Researcher: The target is an ABM domain-containing protein from Pseudomonas.

Target sequence: MAKLVRSIIELETQMDESLHLEILLLLNNIKKNSPRCAGGTFKKNPSSGEWLIELVWYDAASMLAHFSSKSLQVLLKLLASRCSRLSFGEVSNTATLSCAASA

Starting minibinder: MNKEKKKMLRQVIKFFKKAKKNGESKGVVFYVFSFFRVQFDDEDDEEVKEVIKIFKQIFKDEDKEFIKKFLKN

A model of the two together, with the target as the first chain:
């Protein structure tokens, strides 16, 4: 089986229809414009009630190229303004930041 | 800079100091730095400069060309 790399953003927010759509559209742009993105999901974790963005990359270089992209910068700006907490992760590692936002 | 944004900057600094000392995955380091950059892009602040300095110190000489390109974005 090919070795895939996962990048994870977990978010705490008061999700509404507008924000949900904005995130979906930005994720779709990331997938369309990232030729080495193998897929992605955006769903609510039923256990915690928090929302999870998961992107799957064919290799680490493809994931690293994503971090230079304008599409990621737009997504992160939206999340920072609308979420109360963000956690950033890779398979076995997570960093959690509290945000100033009150959506 | 308001109080809550300053609090966030402190969290970011703590993260990078820990990452430098203990190591951290590249993906997490780049996510946190990308988040920091979109929040503090226009700030002329000593702690903002410190974050950039520590971020550069996490990476070895082998990565310098990539990091230089990344920071220009």
């Amino acid at each position: 089986m090919a070795k895939l790399v996962r990048s994870i953003i977990e978010l705490e927010t008061q999700m509404d229809e507008s924000l949900h759509l904005e995130i979906l559209l930005l994720l779709n742009n990331i997938k369309k414009n990232s030729p080495r993105c193998a897929g992605g999901t955006f769903k609510k974790n039923p256990s915690s009630g928090e929302w999870l963005i998961e992107l799957v990359w064919y290799d680490a270089a493809s994931m690293l190229a994503h971090f230079s992209s304008k599409s990621l910068q737009v997504l992160l700006k939206l999340l920072a303004s609308r979420c109360s907490r963000l956690s950033f992760g890779e398979v076995s590692n997570t960093a959690t930041l509290s945000c100033a936002a009150s959506a | 800079m308001n109080k809550e944004k300053k609090k966030m900057l402190r969290q970011v600094i703590k993260f990078f100091k820990k990452a430098k000392k203990n190591g951290e995955s590249k993906g997490v380091v780049f996510y946190v730095f990308s988040f920091f950059r979109v929040q503090f892009d226009d700030e002329d602040d000593e702690e903002v400069k410190e974050v950039i300095k520590i971020f550069k110190q996490i990476f070895k000489d082998e990565d310098k060309e990539f990091i230089k390109k990344f920071l220009k974005n």

Modeller: Every structure and binding outcome here comes from prediction, not measurement.

Researcher: What does E4R+M8L+V28T do to the binder?

Modeller: It is predicted to bind more tightly and becomes the parent sequence. In helix 1, R4 keeps the contact with target A100, while position 8 moves from target C99 to L97. In helix 2, T28 retains target G89 but gives up N93 and A95. No single mutation can take the credit.

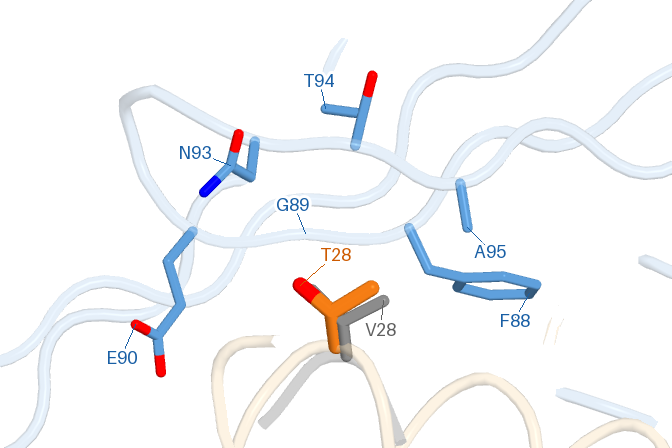
V28T near target G89, N93 and A95, with the old side chain gray, the new one orange and target residues blue. Throughout, dashed lines are the polar contacts of just the one model drawn; the text goes by what most predictions agree on, which may be fewer bonds.

Researcher: And S34A, in helix 2?

Modeller: Predicted binding is about the same, so the parent stays. Serine and alanine both only graze target F67, L72 and L76, suggesting the hydroxyl contributes little here.

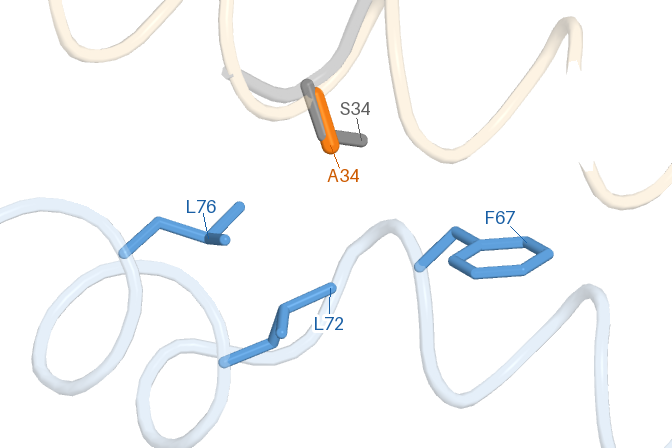
S34A beside target F67, L72 and L76.

Researcher: What about G27D+Y31L+F35H, along the same helix?

Modeller: This variant is predicted to bind far more weakly, and its placement is uncertain. In the parent, G27 hydrogen-bonds through its backbone to target E90, Y31 lies against target I9, F67, L72 and F88, and F35 meets target L76, L86, F88 and L97. Smaller or more polar replacements probably suit those hydrophobic patches poorly.

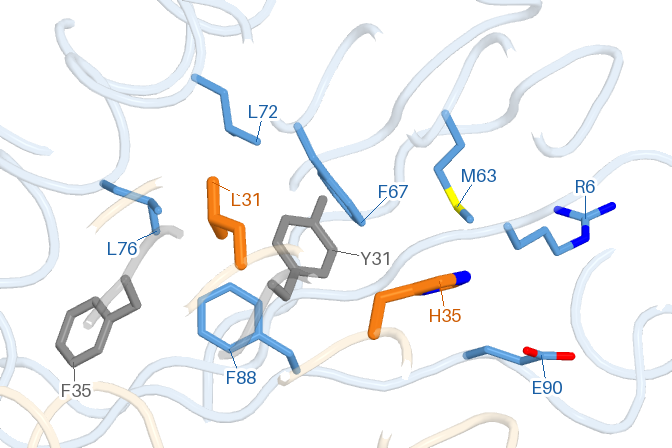
Y31L and F35H with target F67, L72, L76 and F88.

Researcher: How does T28R+F70A+N73M fare?

Modeller: Weaker binding is predicted, with no reliable pose to explain it. Beforehand, T28 touches target G89, F70 in helix 4 rests on target F67, and the binder's terminal N73 makes little contact. Crowding by arginine or loss of the ring could be responsible.

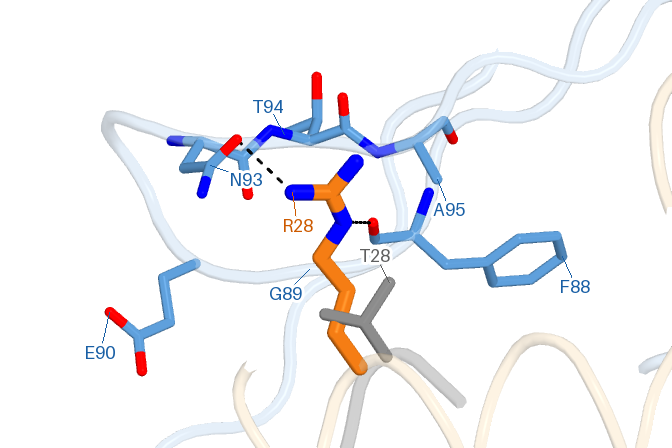
T28R near target G89, E90 and N93.

Researcher: What happens with V38A, in helix 2?

Modeller: It is predicted to bind more tightly and is carried forward. Valine touches target Q73, L76 and K77, whereas alanine keeps only Q73. Binder R4 and T28 gain hydrogen bonds to the target backbone, though Y31 loses its bond to target S7. A smaller side chain may let the binder settle better against the target helix.

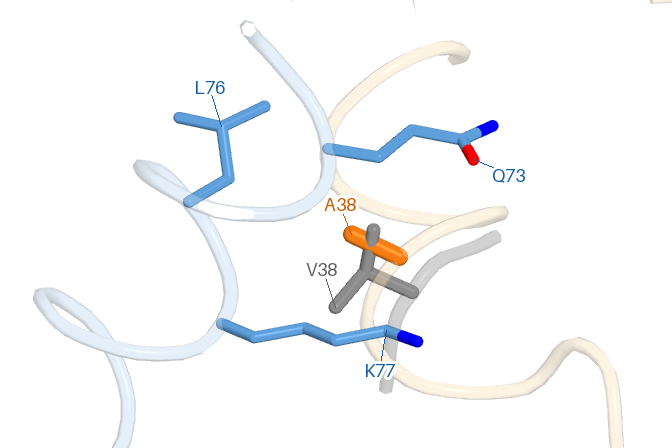
V38A facing target Q73, L76 and K77.

Researcher: And Y31G?

Modeller: The prediction is weaker binding. Tyrosine spans target I9, F67, L72, F88 and G89, while glycine scarcely reaches F67 and F88. That probably leaves a hydrophobic pocket unfilled, and glycine may also loosen the helix.

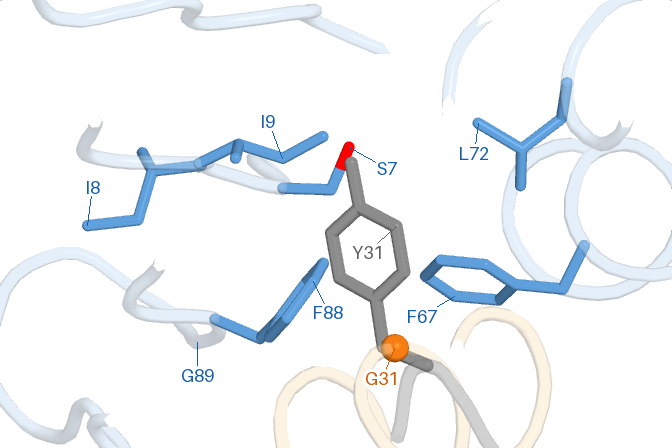
Y31G among target I9, F67, L72 and F88.

Researcher: What of K26R+G27Y+Q39V, all in helix 2?

Modeller: This variant is predicted to bind far more tightly and becomes the parent sequence. Position 27 trades its backbone hydrogen bond to target E90 for packing against target A60, M63 and L64, a nonpolar surface suited to a ring. R26 and V39 only brush the target, so Y27 is the likeliest contributor, though it is not tested alone.

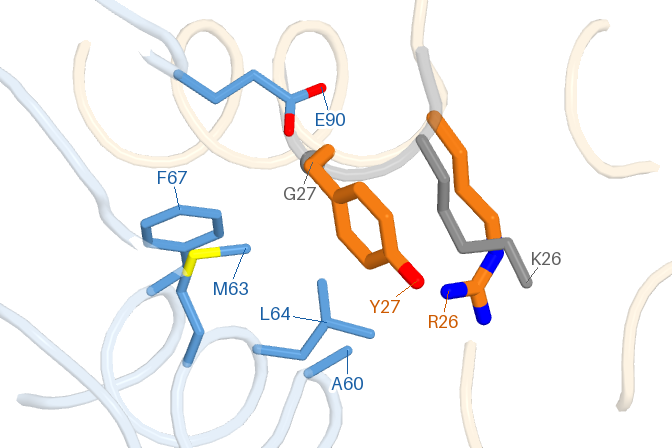
G27Y and K26R near target A60, M63, L64 and E90.

Researcher: How about Y27G+Y31G+S34A?

Modeller: It is predicted to bind more weakly. G27 recovers the bond to target E90, and position 34 swaps a hydrogen bond to target F67's backbone for packing. Neither appears to make up for the two missing rings.

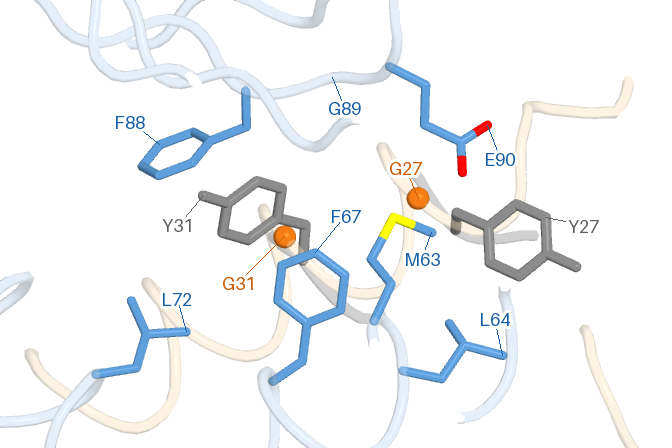
Y31G and Y27G with target M63, L64, F67 and F88.

Researcher: And K7R+Y27G+F70H?

Modeller: Predicted binding is far weaker. Position 27 loses its hold on target A60, M63 and L64, and H70 keeps target S68 but loses F67. R7, in helix 1, only skims the target's tail. Reduced packing at two sites along one target helix may explain the drop.

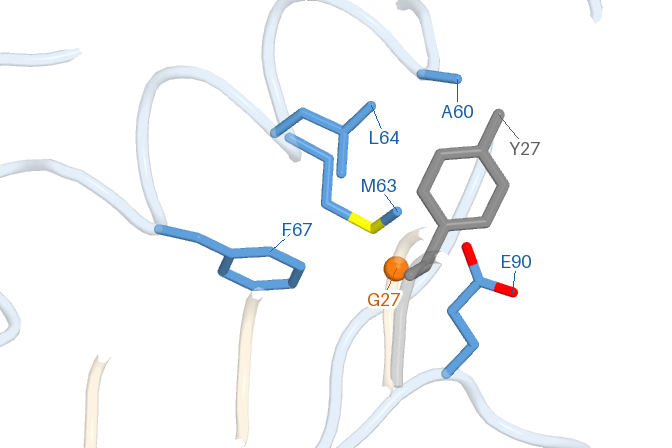
Y27G beside target A60, M63 and L64.

Researcher: What does T28S+F35Y+A38R give?

Modeller: Much weaker predicted binding, without a trustworthy pose. In the parent, T28 bonds to target N93's backbone, F35 sits among target L76, A80, L86, F88 and L97, and A38 touches target Q73. A buried hydroxyl at 35 could be costly, as could a long, positive arginine near target K77.

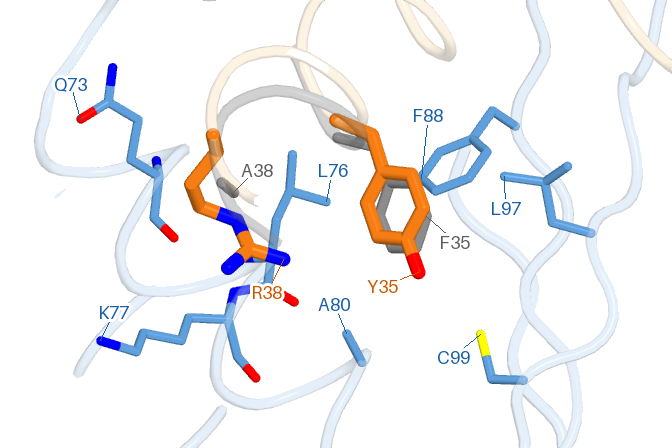
F35Y and A38R with target Q73, L76, K77 and F88.

Researcher: What about Q11G+Y31F+A38Q?

Modeller: This one is predicted to bind far more weakly. In helix 1, G11 loses the hydrogen bond to target S98's backbone. F31 keeps the hydrophobic contacts but loses target S7, and Q38 adds target K77. The lost polar contacts and the bulk at 38 are both plausible causes.

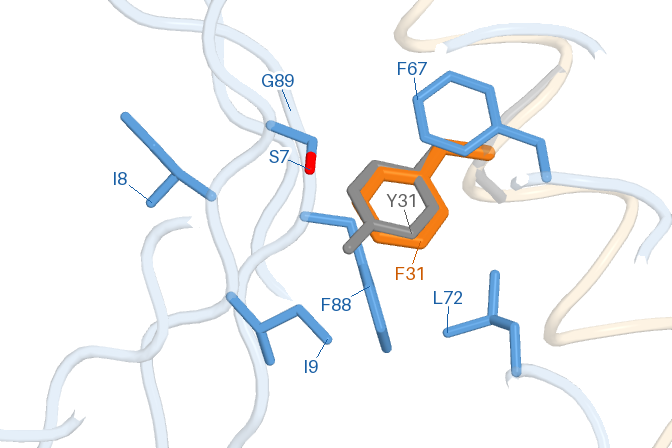
Y31F among target S7, I9, F67 and F88.

Researcher: And N73Q, at the binder's end?

Modeller: Predicted binding is essentially unchanged, and the parent keeps N73. The longer glutamine rests against target S68, which asparagine hardly reaches, but that contact seems to add little.

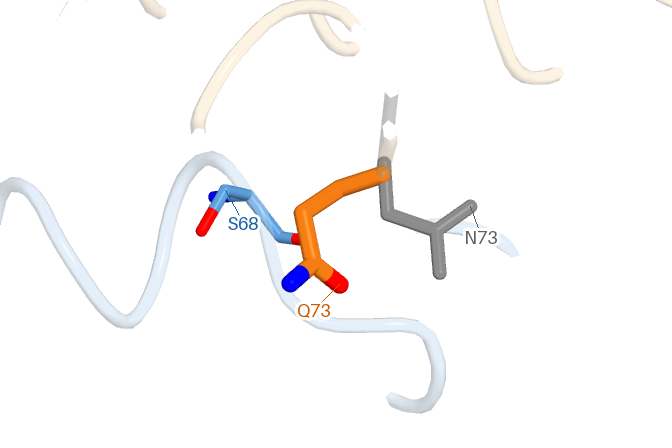
Binder N73Q beside target S68.

Researcher: How does R4F+V32Y+A38H do?

Modeller: It is predicted to bind much more weakly, and the binder shifts. F4 leaves target C99 to A101 for S81, C83 and S84. Y32 and H38, in helix 2, bond to the target backbone at F88 and F67 respectively, but binder L8 and Q11 lose target L97 and S98. The larger rings may displace the binder from a better fit.

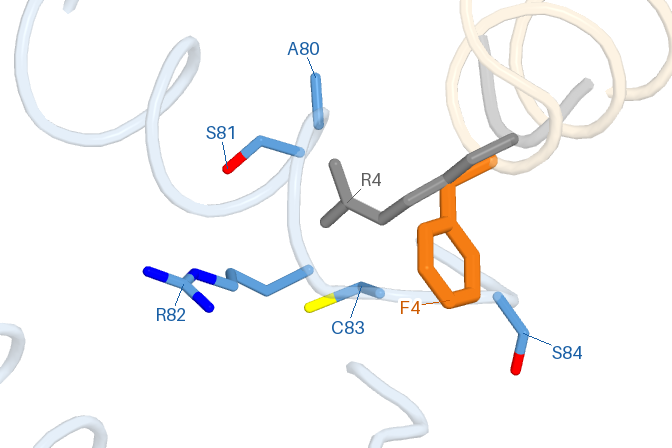
R4F near target S81, C83 and S84, with the old binder laid onto the new pose.

Researcher: What about R4Q alone?

Modeller: It is predicted to bind about as tightly, so R4 stays. Arginine bonds to the backbone of target A80 and C99, while glutamine only grazes A100. Those bonds apparently bring little net benefit, perhaps because water competes for them.

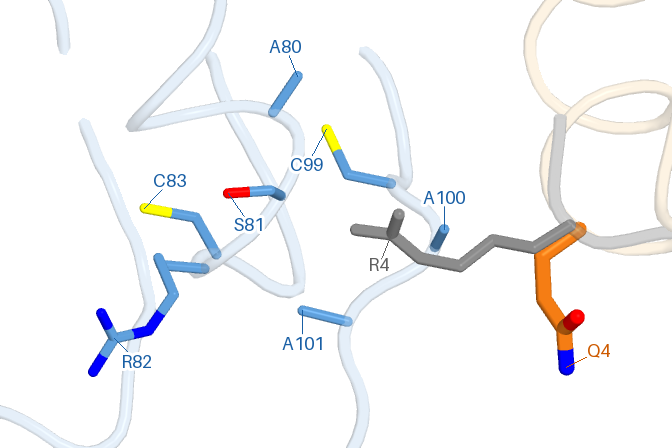
R4Q with target A80, C99 and A100.

Researcher: And R4Q+F15I+A38F?

Modeller: Far weaker binding is predicted. Q4 again loses its hydrogen bonds, I15 in helix 1 adds target L97 to A95, and F38 adds target L72 to Q73. The contacts do not explain the drop, but since R4Q alone is neutral, suspicion falls on the other two mutations.

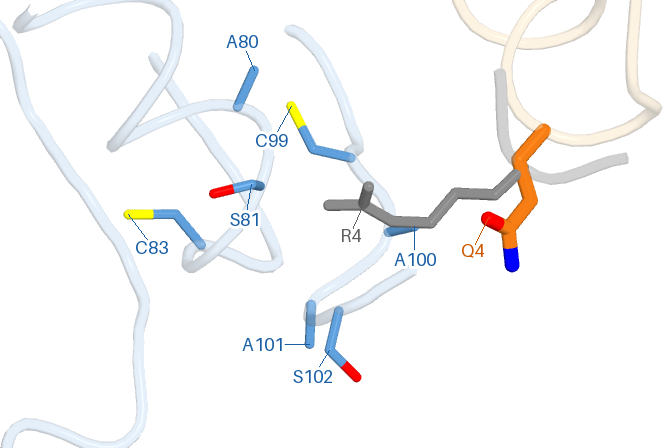
R4Q near target C99, A100 and A101.

Researcher: What happens with Y27G+F30L+Y31G?

Modeller: The variant is predicted to bind more weakly. L30, in helix 2, keeps target L64 and adds F67, but that seems too little to replace the tyrosines' packing around target M63, I9 and L72.

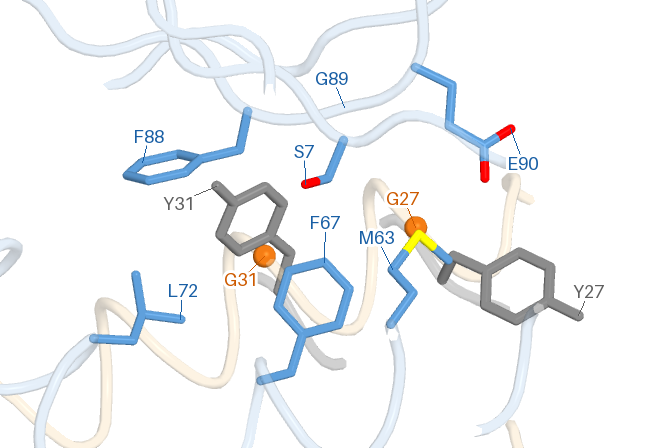
Y31G and Y27G near target M63, F67, L72 and F88.

Researcher: And Y27G+Y31G+F66L?

Modeller: Predicted binding weakens. In helix 4, L66 touches target L64 as phenylalanine does, while both glycines make only glancing contact. The missing tyrosines are again the likelier cause.

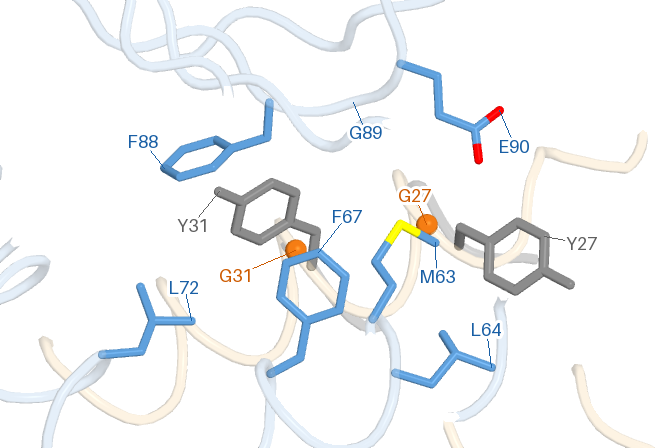
Y31G and Y27G beside target L64, F67, F88 and E90.

Researcher: How about K3Q+Q11N+T28Q?

Modeller: It is predicted to bind more weakly. Position 3, in helix 1, has no lasting target contact either way. N11 keeps the bond to target S98 but loses the packing. Q28 bonds to the target backbone at F88 instead of N93, and binder S25 loses target E90 and N93, so the longer side chain may disturb the neighbouring loop.

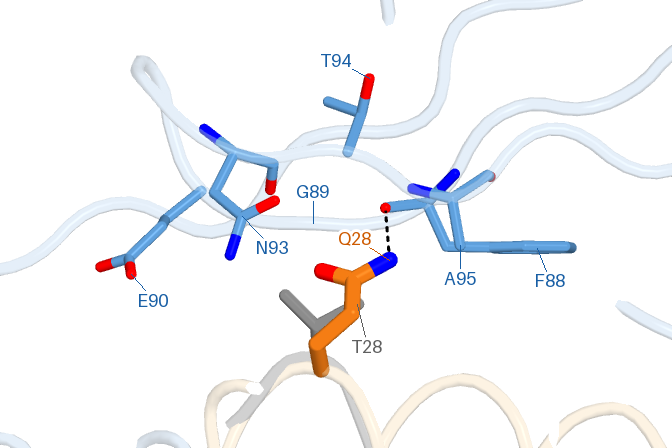
T28Q with target F88, N93, T94 and A95.

Researcher: Which design is best overall?

Modeller: The one carrying E4R+M8L+K26R+G27Y+V28T+V38A+Q39V. It is predicted to bind far more tightly than the start, with a confidently modelled interface.

Final sequence: MNKRKKKLLRQVIKFFKKAKKNGESRYTVFYVFSFFRAVFDDEDDEEVKEVIKIFKQIFKDEDKEFIKKFLKN

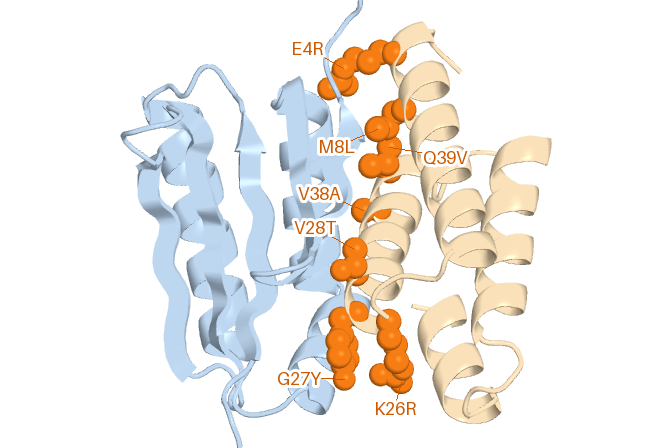
The final complex, with the target pale blue, the binder pale orange and side chains that differ from the start as orange spheres.

Researcher: What does this target want from a binder?

Modeller: The predictions favor an aromatic face on helix 2: Y27 against target A60, M63 and L64, Y31 among target I9, F67, L72 and F88, and a nonpolar F35 among target L76, L86 and L97. Of these, only Y31 is tested alone. They also favor a small residue at binder position 38, where alanine beats valine and every variant with a still larger residue fares far worse, though always alongside other mutations.

Around that core, the favored design has Q11 and T28 bonding to the target backbone, L8 and F15 covering target L97 and A95, and F30, F66 and F70 lining the target helix from L64 to S68. Binder positions 4, 34 and 73 tolerate the single mutations tried. The predictions argue against stripping the core rings, adding polarity at 35 or adding bulk at 28 or 38, and an extra contact alone is no sign of tighter predicted binding.